Side-chain swaps in a minibinder against a glutamine amidotransferase domain

The target is the glutamine amidotransferase type-1 domain of the multifunctional tryptophan biosynthesis protein from Penicillium chrysogenum.

Target sequence: NVILIDNYDSFTWNIYQYLVLEGATVTVYRNDEVTVEDLVAKKPTQLVISPGPGHPDTDAGISNAVIKHFSGKVPIFGVCMGQQCMITSFGGKVDVTGEILHGKTSELKHDSKGVYQGLPTSLEVTRYHSLAGTHSTIPDCLEVTSRVELGDASGKNIIMGVRHKEFAVEGVQFHPESILTQYGRKMFRNFLELTAGTWDN

Starting binder sequence: QTEEEREAKIRRFRRLVDEDLASNKALLQALAANGTMSERDGRDYFSQYRIELEELFRNWAAAQ

The predicted pose of the binder on its target:
């Protein structure tokens, strides 16, 4: 019983398709169709927060309240703006990257845990974003799990994923639902294997 | 890579895009038929997805 919160995104239904193909029963609500109380009554087994336009602070509808209420209770996976909502819900900041990307691939470096379990150490992923989490503002309760390097000697990189250290709450900035993201469907399968709201159960 | 190899790669990816679009359209049509969404919403979601996926293809192909 997976609930997918749609932030009015063109990719939500491809996320839906991957979840169903990996065996989930999925119900979709737009971010302004439902309250947290309604969702509690639905007794979800996992929650997924979709991509969406705009900024997580102003354009994500109920998504932030869902993260705040359900963290520690059920697994939550956030994609693109969904990941940004996780960053801001725990006190971090999201800001412009200096690029506006409309469907370009990048080489991802990741920590081989969570959604990345059992995947190659380097992957090509699809990016559609102008915003990302700011390294200096990531709260202690979140760890950066993946990144794209800028390709110069500076060592600068763009945050591509975060994970809460205690709660089964994880998000990615890239689009695992895109056909150009390597192993994107496996990332959803890895997420769906989680059944508890904390990593230690 | 040769120009022939490049063109073959682009044609193969075009087929993958077309197959994904067909699968997405069929899914949205099925959801509209069972009442999960209206027929208009299904068409609107598909139209938006197609625009984004065609842009992905163009950007990818240009880099090949």
């Amino acid at each position: 019983n997976v609930i997918l919160i749609d932030n009015y995104d063109s990719f939500t239904w491809n996320i839906y398709q991957y979840l169903v193909l990996e065996g989930a029963t999925v119900t979709v609500y737009r971010n302004d169709e439902v309250t947290v109380e309604d969702l509690v009554a639905k007794k979800p087994t996992q929650l997924v927060i979709s991509p969406g336009p705009g900024h997580p602070d102003t354009d994500a509808g109920i998504s932030n309240a869902v993260i705040k209420h359900f963290s520690g209770k059920v697994p939550i996976f956030g994609v693109c703006m969904g990941q940004q909502c996780m960053i801001t819900s725990f006190g971090g900041k999201v800001d412009v990257t200096g690029e506006i990307l409309h469907g370009k691939t990048s080489e991802l470096k990741h920590d081989s845990k969570g959604v990345y379990q059992g995947l190659p150490t380097s992957l090509e992923v699809t990016r559609y974003h102008s915003l990302a989490g700011t390294h200096s503002t990531i709260p202690d309760c979140l760890e950066v799990t993946s990144r794209v390097e800028l390709g110069d000697a500076s060592g600068k990189n763009i945050i591509m994923g975060v994970r809460h250290k205690e709660f089964a709450v994880e998000g990615v900035q890239f689009h695992p639902e895109s056909i150009l993201t390597q192993y994107g469907r496996k990332m959803f399968r890895n997420f769906l294997e989680l059944t508890a709201g904390t990593w230690d159960n | 890579q040769t120009e022939e190899e490049r063109e073959a790669k682009i044609r193969r990816f075009r087929r993958l895009v077309d197959e994904d679009l067909a699968s997405n359209k069929a899914l949205l049509q099925a959801l509209a038929a069972n009442g999960t969404m209206s027929e208009r919403d299904g068409r609107d979601y598909f139209s938006q997805y197609r625009i984004e996926l065609e842009e992905l293809f163009r950007n990818w192909a240009a880099a090949q």

None of these binders was made or tested; all structures and binding effects are computed predictions.

1. In our computational screen, Tyr49His is predicted to strengthen binding greatly. In the binder's second helix, Tyr49 rests against target Phe11 and Asn14. Histidine keeps the Phe11 contact and hydrogen bonds to the backbone of target Ser10, which may explain why the smaller ring suits this site. Binder Asp20 and Asn24 also gain hydrogen bonds to target Asn14, and binder Leu27 meets target Trp13, although binder Leu31 leaves target Tyr16. His49 is carried forward.

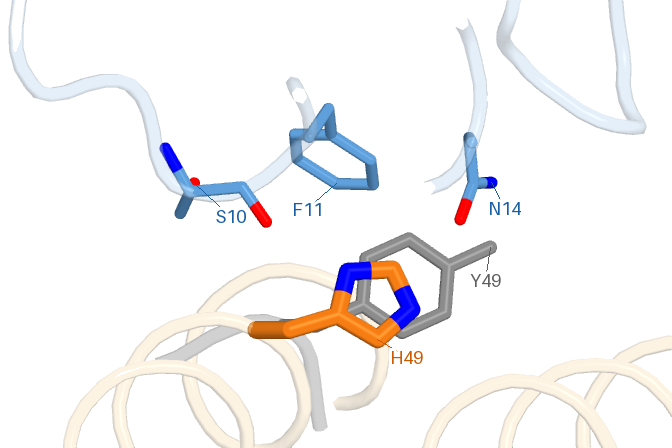
Tyr49His beside target Ser10, Phe11 and Asn14, with the old side chain gray, the new one orange and target residues blue. Dashes in these pictures mark polar contacts in a single prediction; a bond that most other predictions lack is treated as absent in the text.

2. Scoring of His49Ser against the target places its predicted binding below the best design so far. Serine only grazes the target and seems too short to bond to its Ser10 backbone. Other losses include the hydrogen bond from binder Asn24 to target Asn14 and the packing of binder Leu27 against target Trp13. His49 stays.

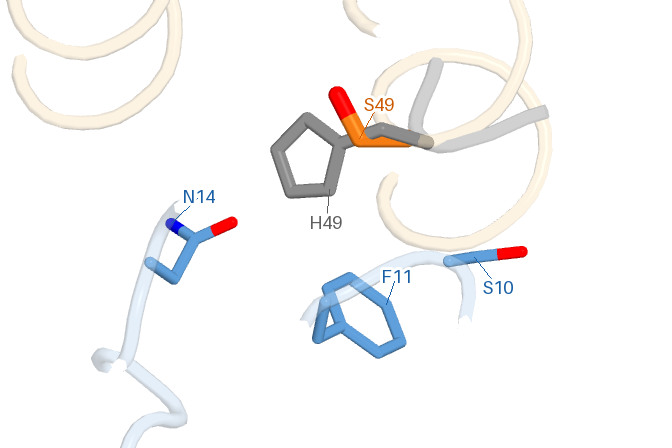
His49Ser with target Ser10, Phe11 and Asn14.

3. Consider Gln48Gly/Leu56Met, which is predicted to leave binding about the same. Both swaps lie in the second helix. Glycine gives up most of Gln48's contact with target Ser10, while methionine keeps Leu56's contacts with target Gly103 and Leu180 but not Tyr128. The lost contacts appear dispensable, though the pairing could hide opposing effects. Neither swap is kept.

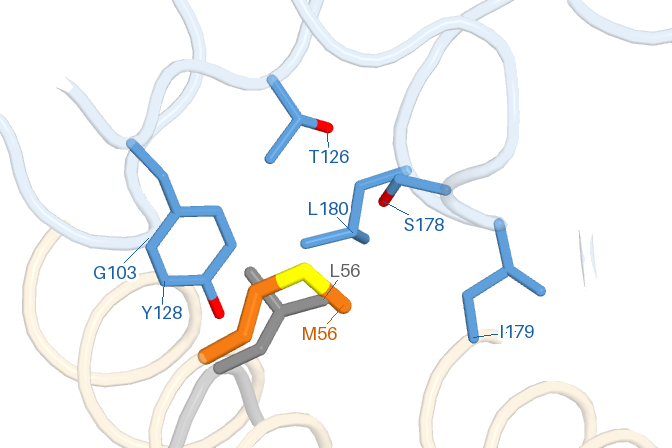
Leu56Met with target Gly103, Thr126, Tyr128 and Leu180.

4. Evaluated next, Asn24Asp is expected to bind more weakly than the best design so far. Asn24, in the first helix, hydrogen bonds to target Asn14, whereas aspartate makes little contact. Aspartate is similar in size but charged and unable to donate a hydrogen bond, a plausible cause of the loss. New bonds from binder Glu55 and Asn59 to target His102 do not compensate, so Asn24 remains.

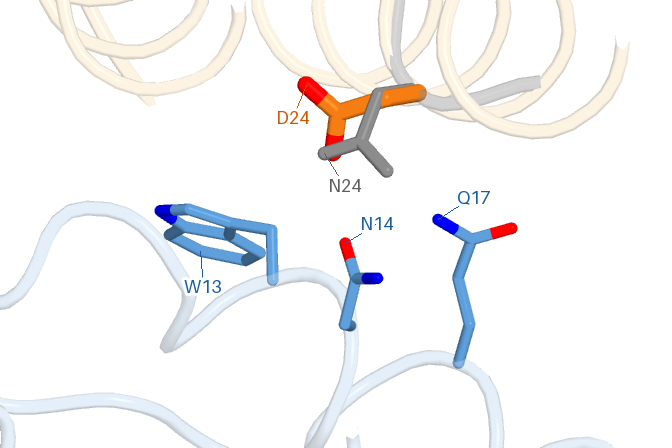
Asn24Asp with target Trp13, Asn14 and Gln17.

5. Modelled binding to the target under Asp20Tyr is severely impaired. Asp20, in the first helix, hydrogen bonds to target Asn14 and lies against target Ile179. The variant cannot be placed reliably on the target, so its contacts are unknown. A bulky ring may simply not fit where the short acid sits, and the swap is dropped.

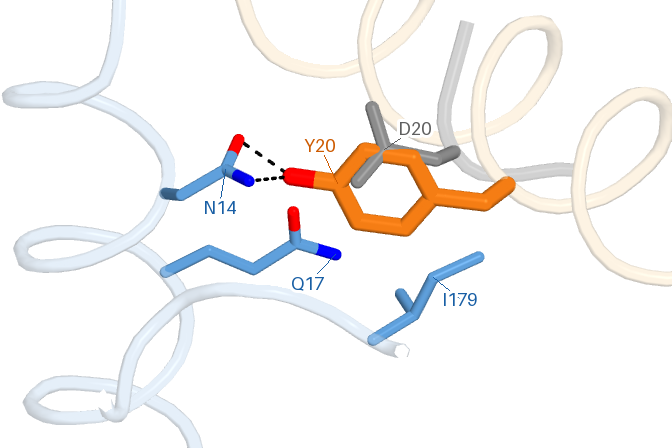
Asp20Tyr with target Asn14, Gln17 and Ile179.

6. For Glu7Arg, the predicted call is no real difference. Neither side chain keeps a steady contact with the target from this early part of the first helix, which probably explains why even a charge reversal is tolerated. Glu7 stays.

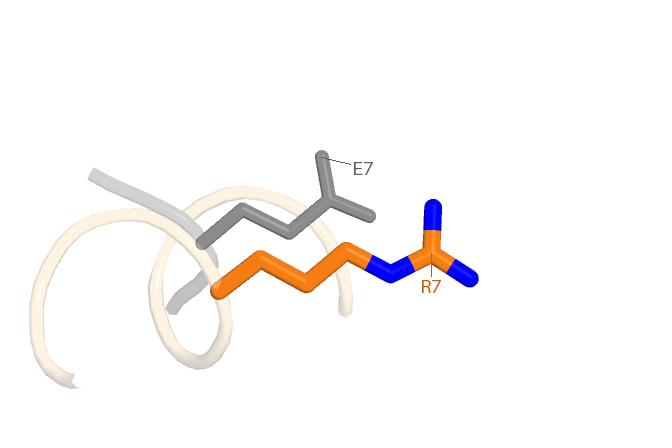
Glu7Arg, with no target residue near enough to draw.

7. In our screen, Leu53Met is predicted to leave binding essentially unchanged. Leu53, in the second helix, touches target Phe11 and Ile179; methionine keeps only Ile179. Elsewhere some packing is lost, while hydrogen bonds appear from binder His49 to target Asn14 and from binder Glu52 and Glu55 to target His102. These shifts may cancel out, and Leu53 is retained.

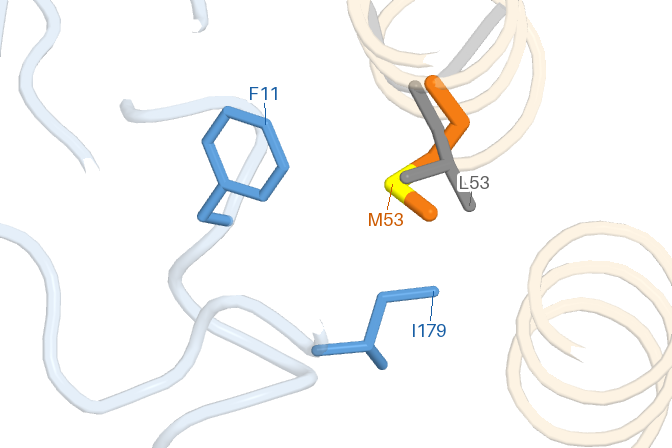
Leu53Met with target Phe11 and Ile179.

8. Scoring places Glu52Asp above the best design so far in predicted binding. Glu52, in the second helix, lies against target Ser10 and Phe11. Aspartate preserves both contacts and adds a hydrogen bond to Ser10, while binder Glu55 gains one to target Tyr128. Since the charge is unchanged, the benefit likely comes from a shorter side chain positioning the carboxylate better. Asp52 is carried forward.

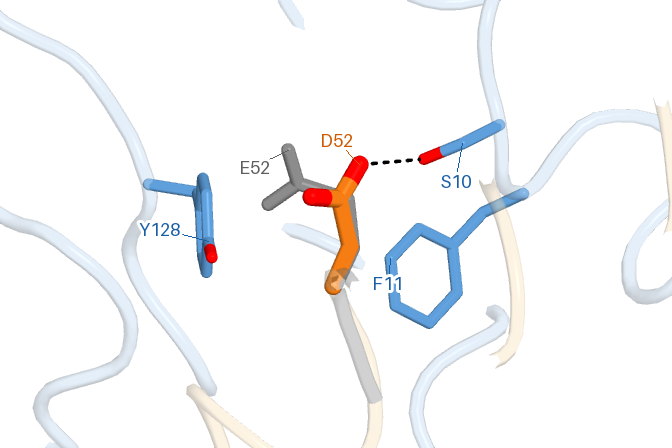
Glu52Asp with target Ser10, Phe11 and Tyr128.

9. Consider Leu56Met on its own, which has little effect on modelled binding. Leucine here touches target Gly103, Thr126 and Leu180, and methionine loses only Thr126. As variant 3 suggests, this patch seems to accept either hydrophobic side chain. Leu56 stays.

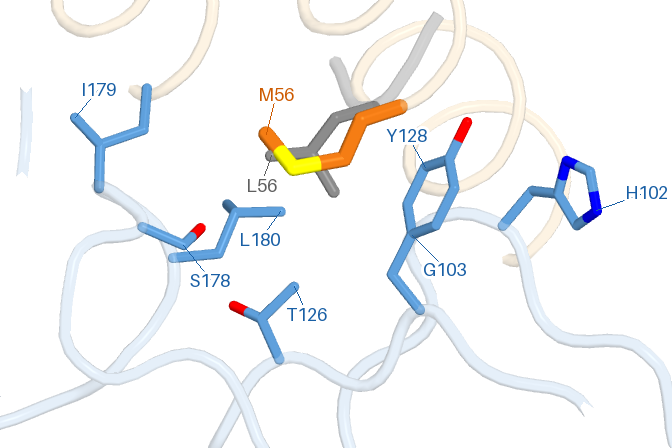
Leu56Met with target His102, Gly103, Thr126 and Leu180.

10. On evaluation, His49Gln is expected to bind far more weakly than the best design so far. Glutamine still touches target Phe11 but hydrogen bonds to target Asn14 instead of the Ser10 backbone, and binder Leu27 loses its hold on target Trp13 and Gln17. One hydrogen bond apparently cannot stand in for another here. His49 is kept.

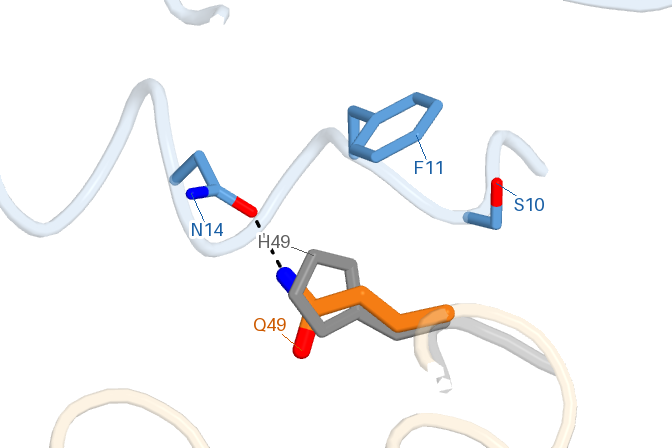
His49Gln with target Ser10, Phe11 and Asn14.

11. Computed binding under Leu53Gly is impaired. Leucine rests on target Phe11, whereas glycine makes no lasting contact, and binder Val17 also loses target Ile179. With methionine tolerated earlier, the position seems to need hydrophobic bulk; glycine may also loosen the helix. The swap is discarded.

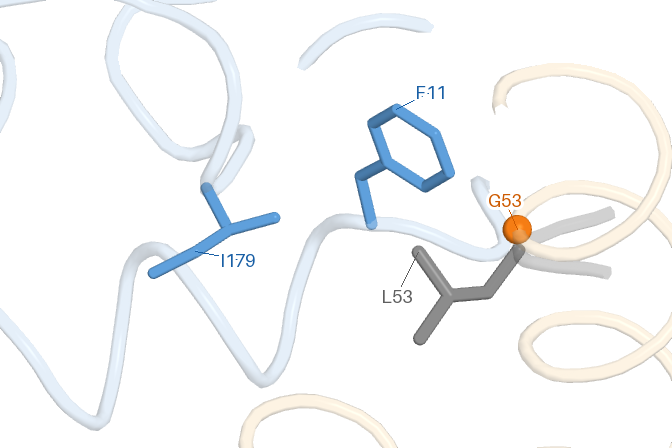
Leu53Gly with target Phe11 and Ile179.

12. For Ser23Ala, the prediction is about the same binding. Ser23, in the first helix, hydrogen bonds to target Gln17, which alanine only brushes. The bond may be worth little in competition with water, or alanine's preference for helices may offset its loss. Ser23 remains.

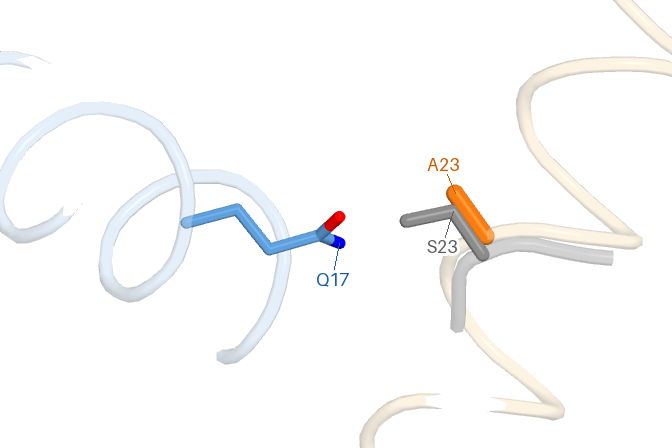
Ser23Ala with target Gln17.

13. Our screen predicts that Phe13Tyr leaves binding much as it is. From the first helix, either ring leans on target Leu180, and the added hydroxyl finds no hydrogen-bond partner on the target. The swap is not adopted.

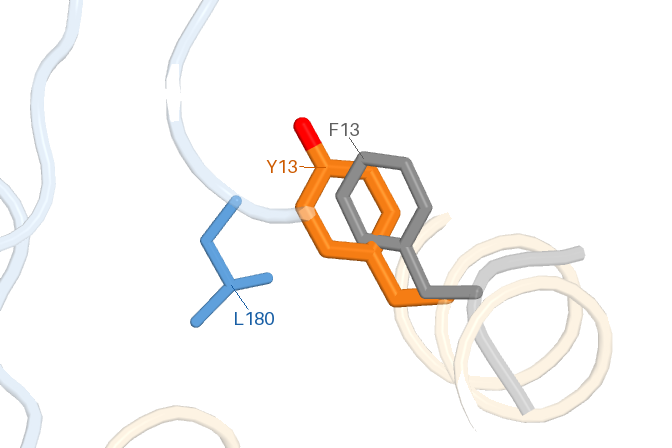
Phe13Tyr with target Leu180.

14. Scoring of Leu27Phe/Gln48Tyr puts its predicted binding far below the best design so far. Leu27, in the first helix, nestles among target Trp13, Tyr16 and Gln17, but phenylalanine holds only Gln17. Tyr48 largely loses glutamine's contact with target Ser10, and binder Glu55 no longer bonds to target Tyr128. A rigid ring may fit poorly at position 27, but neither swap is tested alone, so the blame cannot be assigned. Both are dropped.

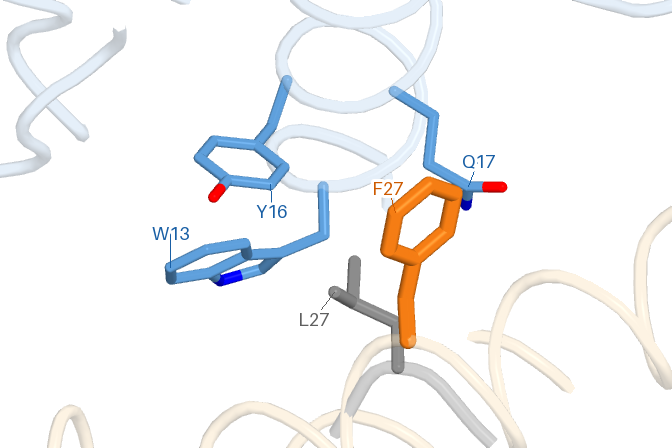
Leu27Phe with target Trp13, Tyr16 and Gln17.

15. Consider His49Glu, which sharply worsens predicted binding. Glutamate stays against target Phe11 but loses the bond to the Ser10 backbone, perhaps because a carboxylate cannot donate a hydrogen bond. Binder Leu27, Gln48 and Glu55 also lose their contacts with target Trp13, Ser10 and Tyr128, respectively. Of the residues tried here, only histidine makes that backbone bond, and it stays.

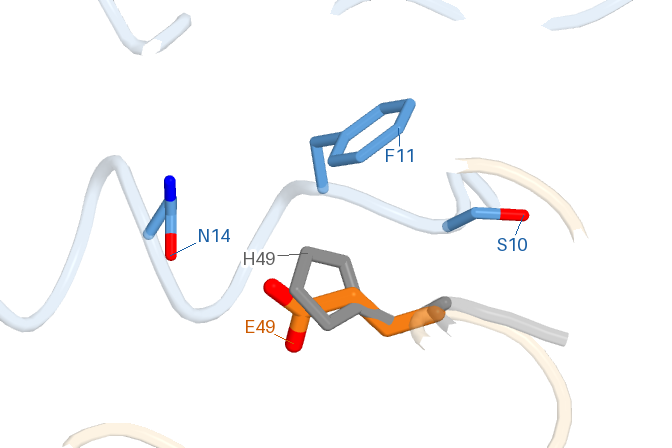
His49Glu with target Ser10, Phe11 and Asn14.

16. Evaluated as a pair, Phe13Thr/Tyr45Gln is expected to bind more strongly than the best design so far. Threonine gives up most of Phe13's contact with target Leu180. In the second helix, Tyr45 hydrogen bonds to target Asp6 and Arg30; glutamine bonds instead to the backbone of target Asp9, while still resting on target Trp13. That bond may be better placed, but the contacts do not clearly explain the gain, and neither swap can be credited alone. Both are carried forward.

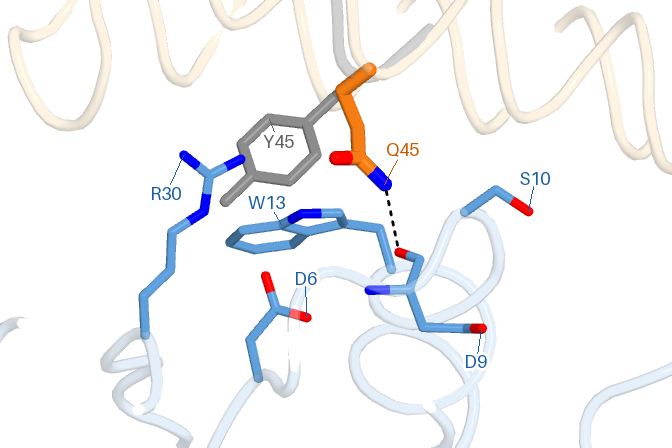
Tyr45Gln with target Asp6, Asp9, Ser10, Trp13 and Arg30.

The best design overall is variant 16, which carries Phe13Thr/Tyr45Gln/Tyr49His/Glu52Asp and is predicted to bind far better than the starting binder.

Final sequence: QTEEEREAKIRRTRRLVDEDLASNKALLQALAANGTMSERDGRDQFSQHRIDLEELFRNWAAAQ

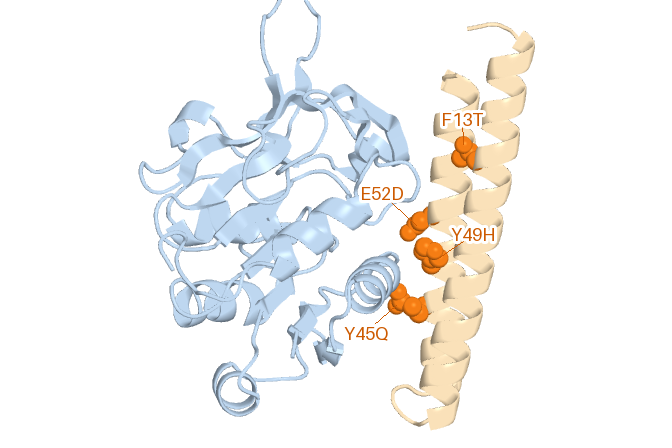
The final complex, with the target pale blue, the binder pale orange and side chains that differ from the start as orange spheres.

Around target Ser10, Phe11 and Asn14, the predictions favor precisely placed polar side chains. On the binder, these are histidine at 49 and aspartate at 52 to bond with Ser10, and aspartate at 20 and asparagine at 24 to bond with Asn14. Glutamine at 45, reaching the target Asp9 backbone, is favored in combination with threonine at 13.

The favored design surrounds these bonds with hydrophobic packing. Binder Leu27, Leu28, Leu31 and Met37 cover target Trp13, binder Leu53 meets target Phe11, and binder Val17, Leu56 and Trp60 engage the target loop holding Ile179 and Leu180. Several of these are never varied, but methionine serves about as well as leucine at 53 and 56.

The predictions argue against replacing binder His49 with tyrosine, serine, glutamine or glutamate, and against tyrosine at 20, aspartate at 24, glycine at 53, and aromatic rings at 27 and 48 together.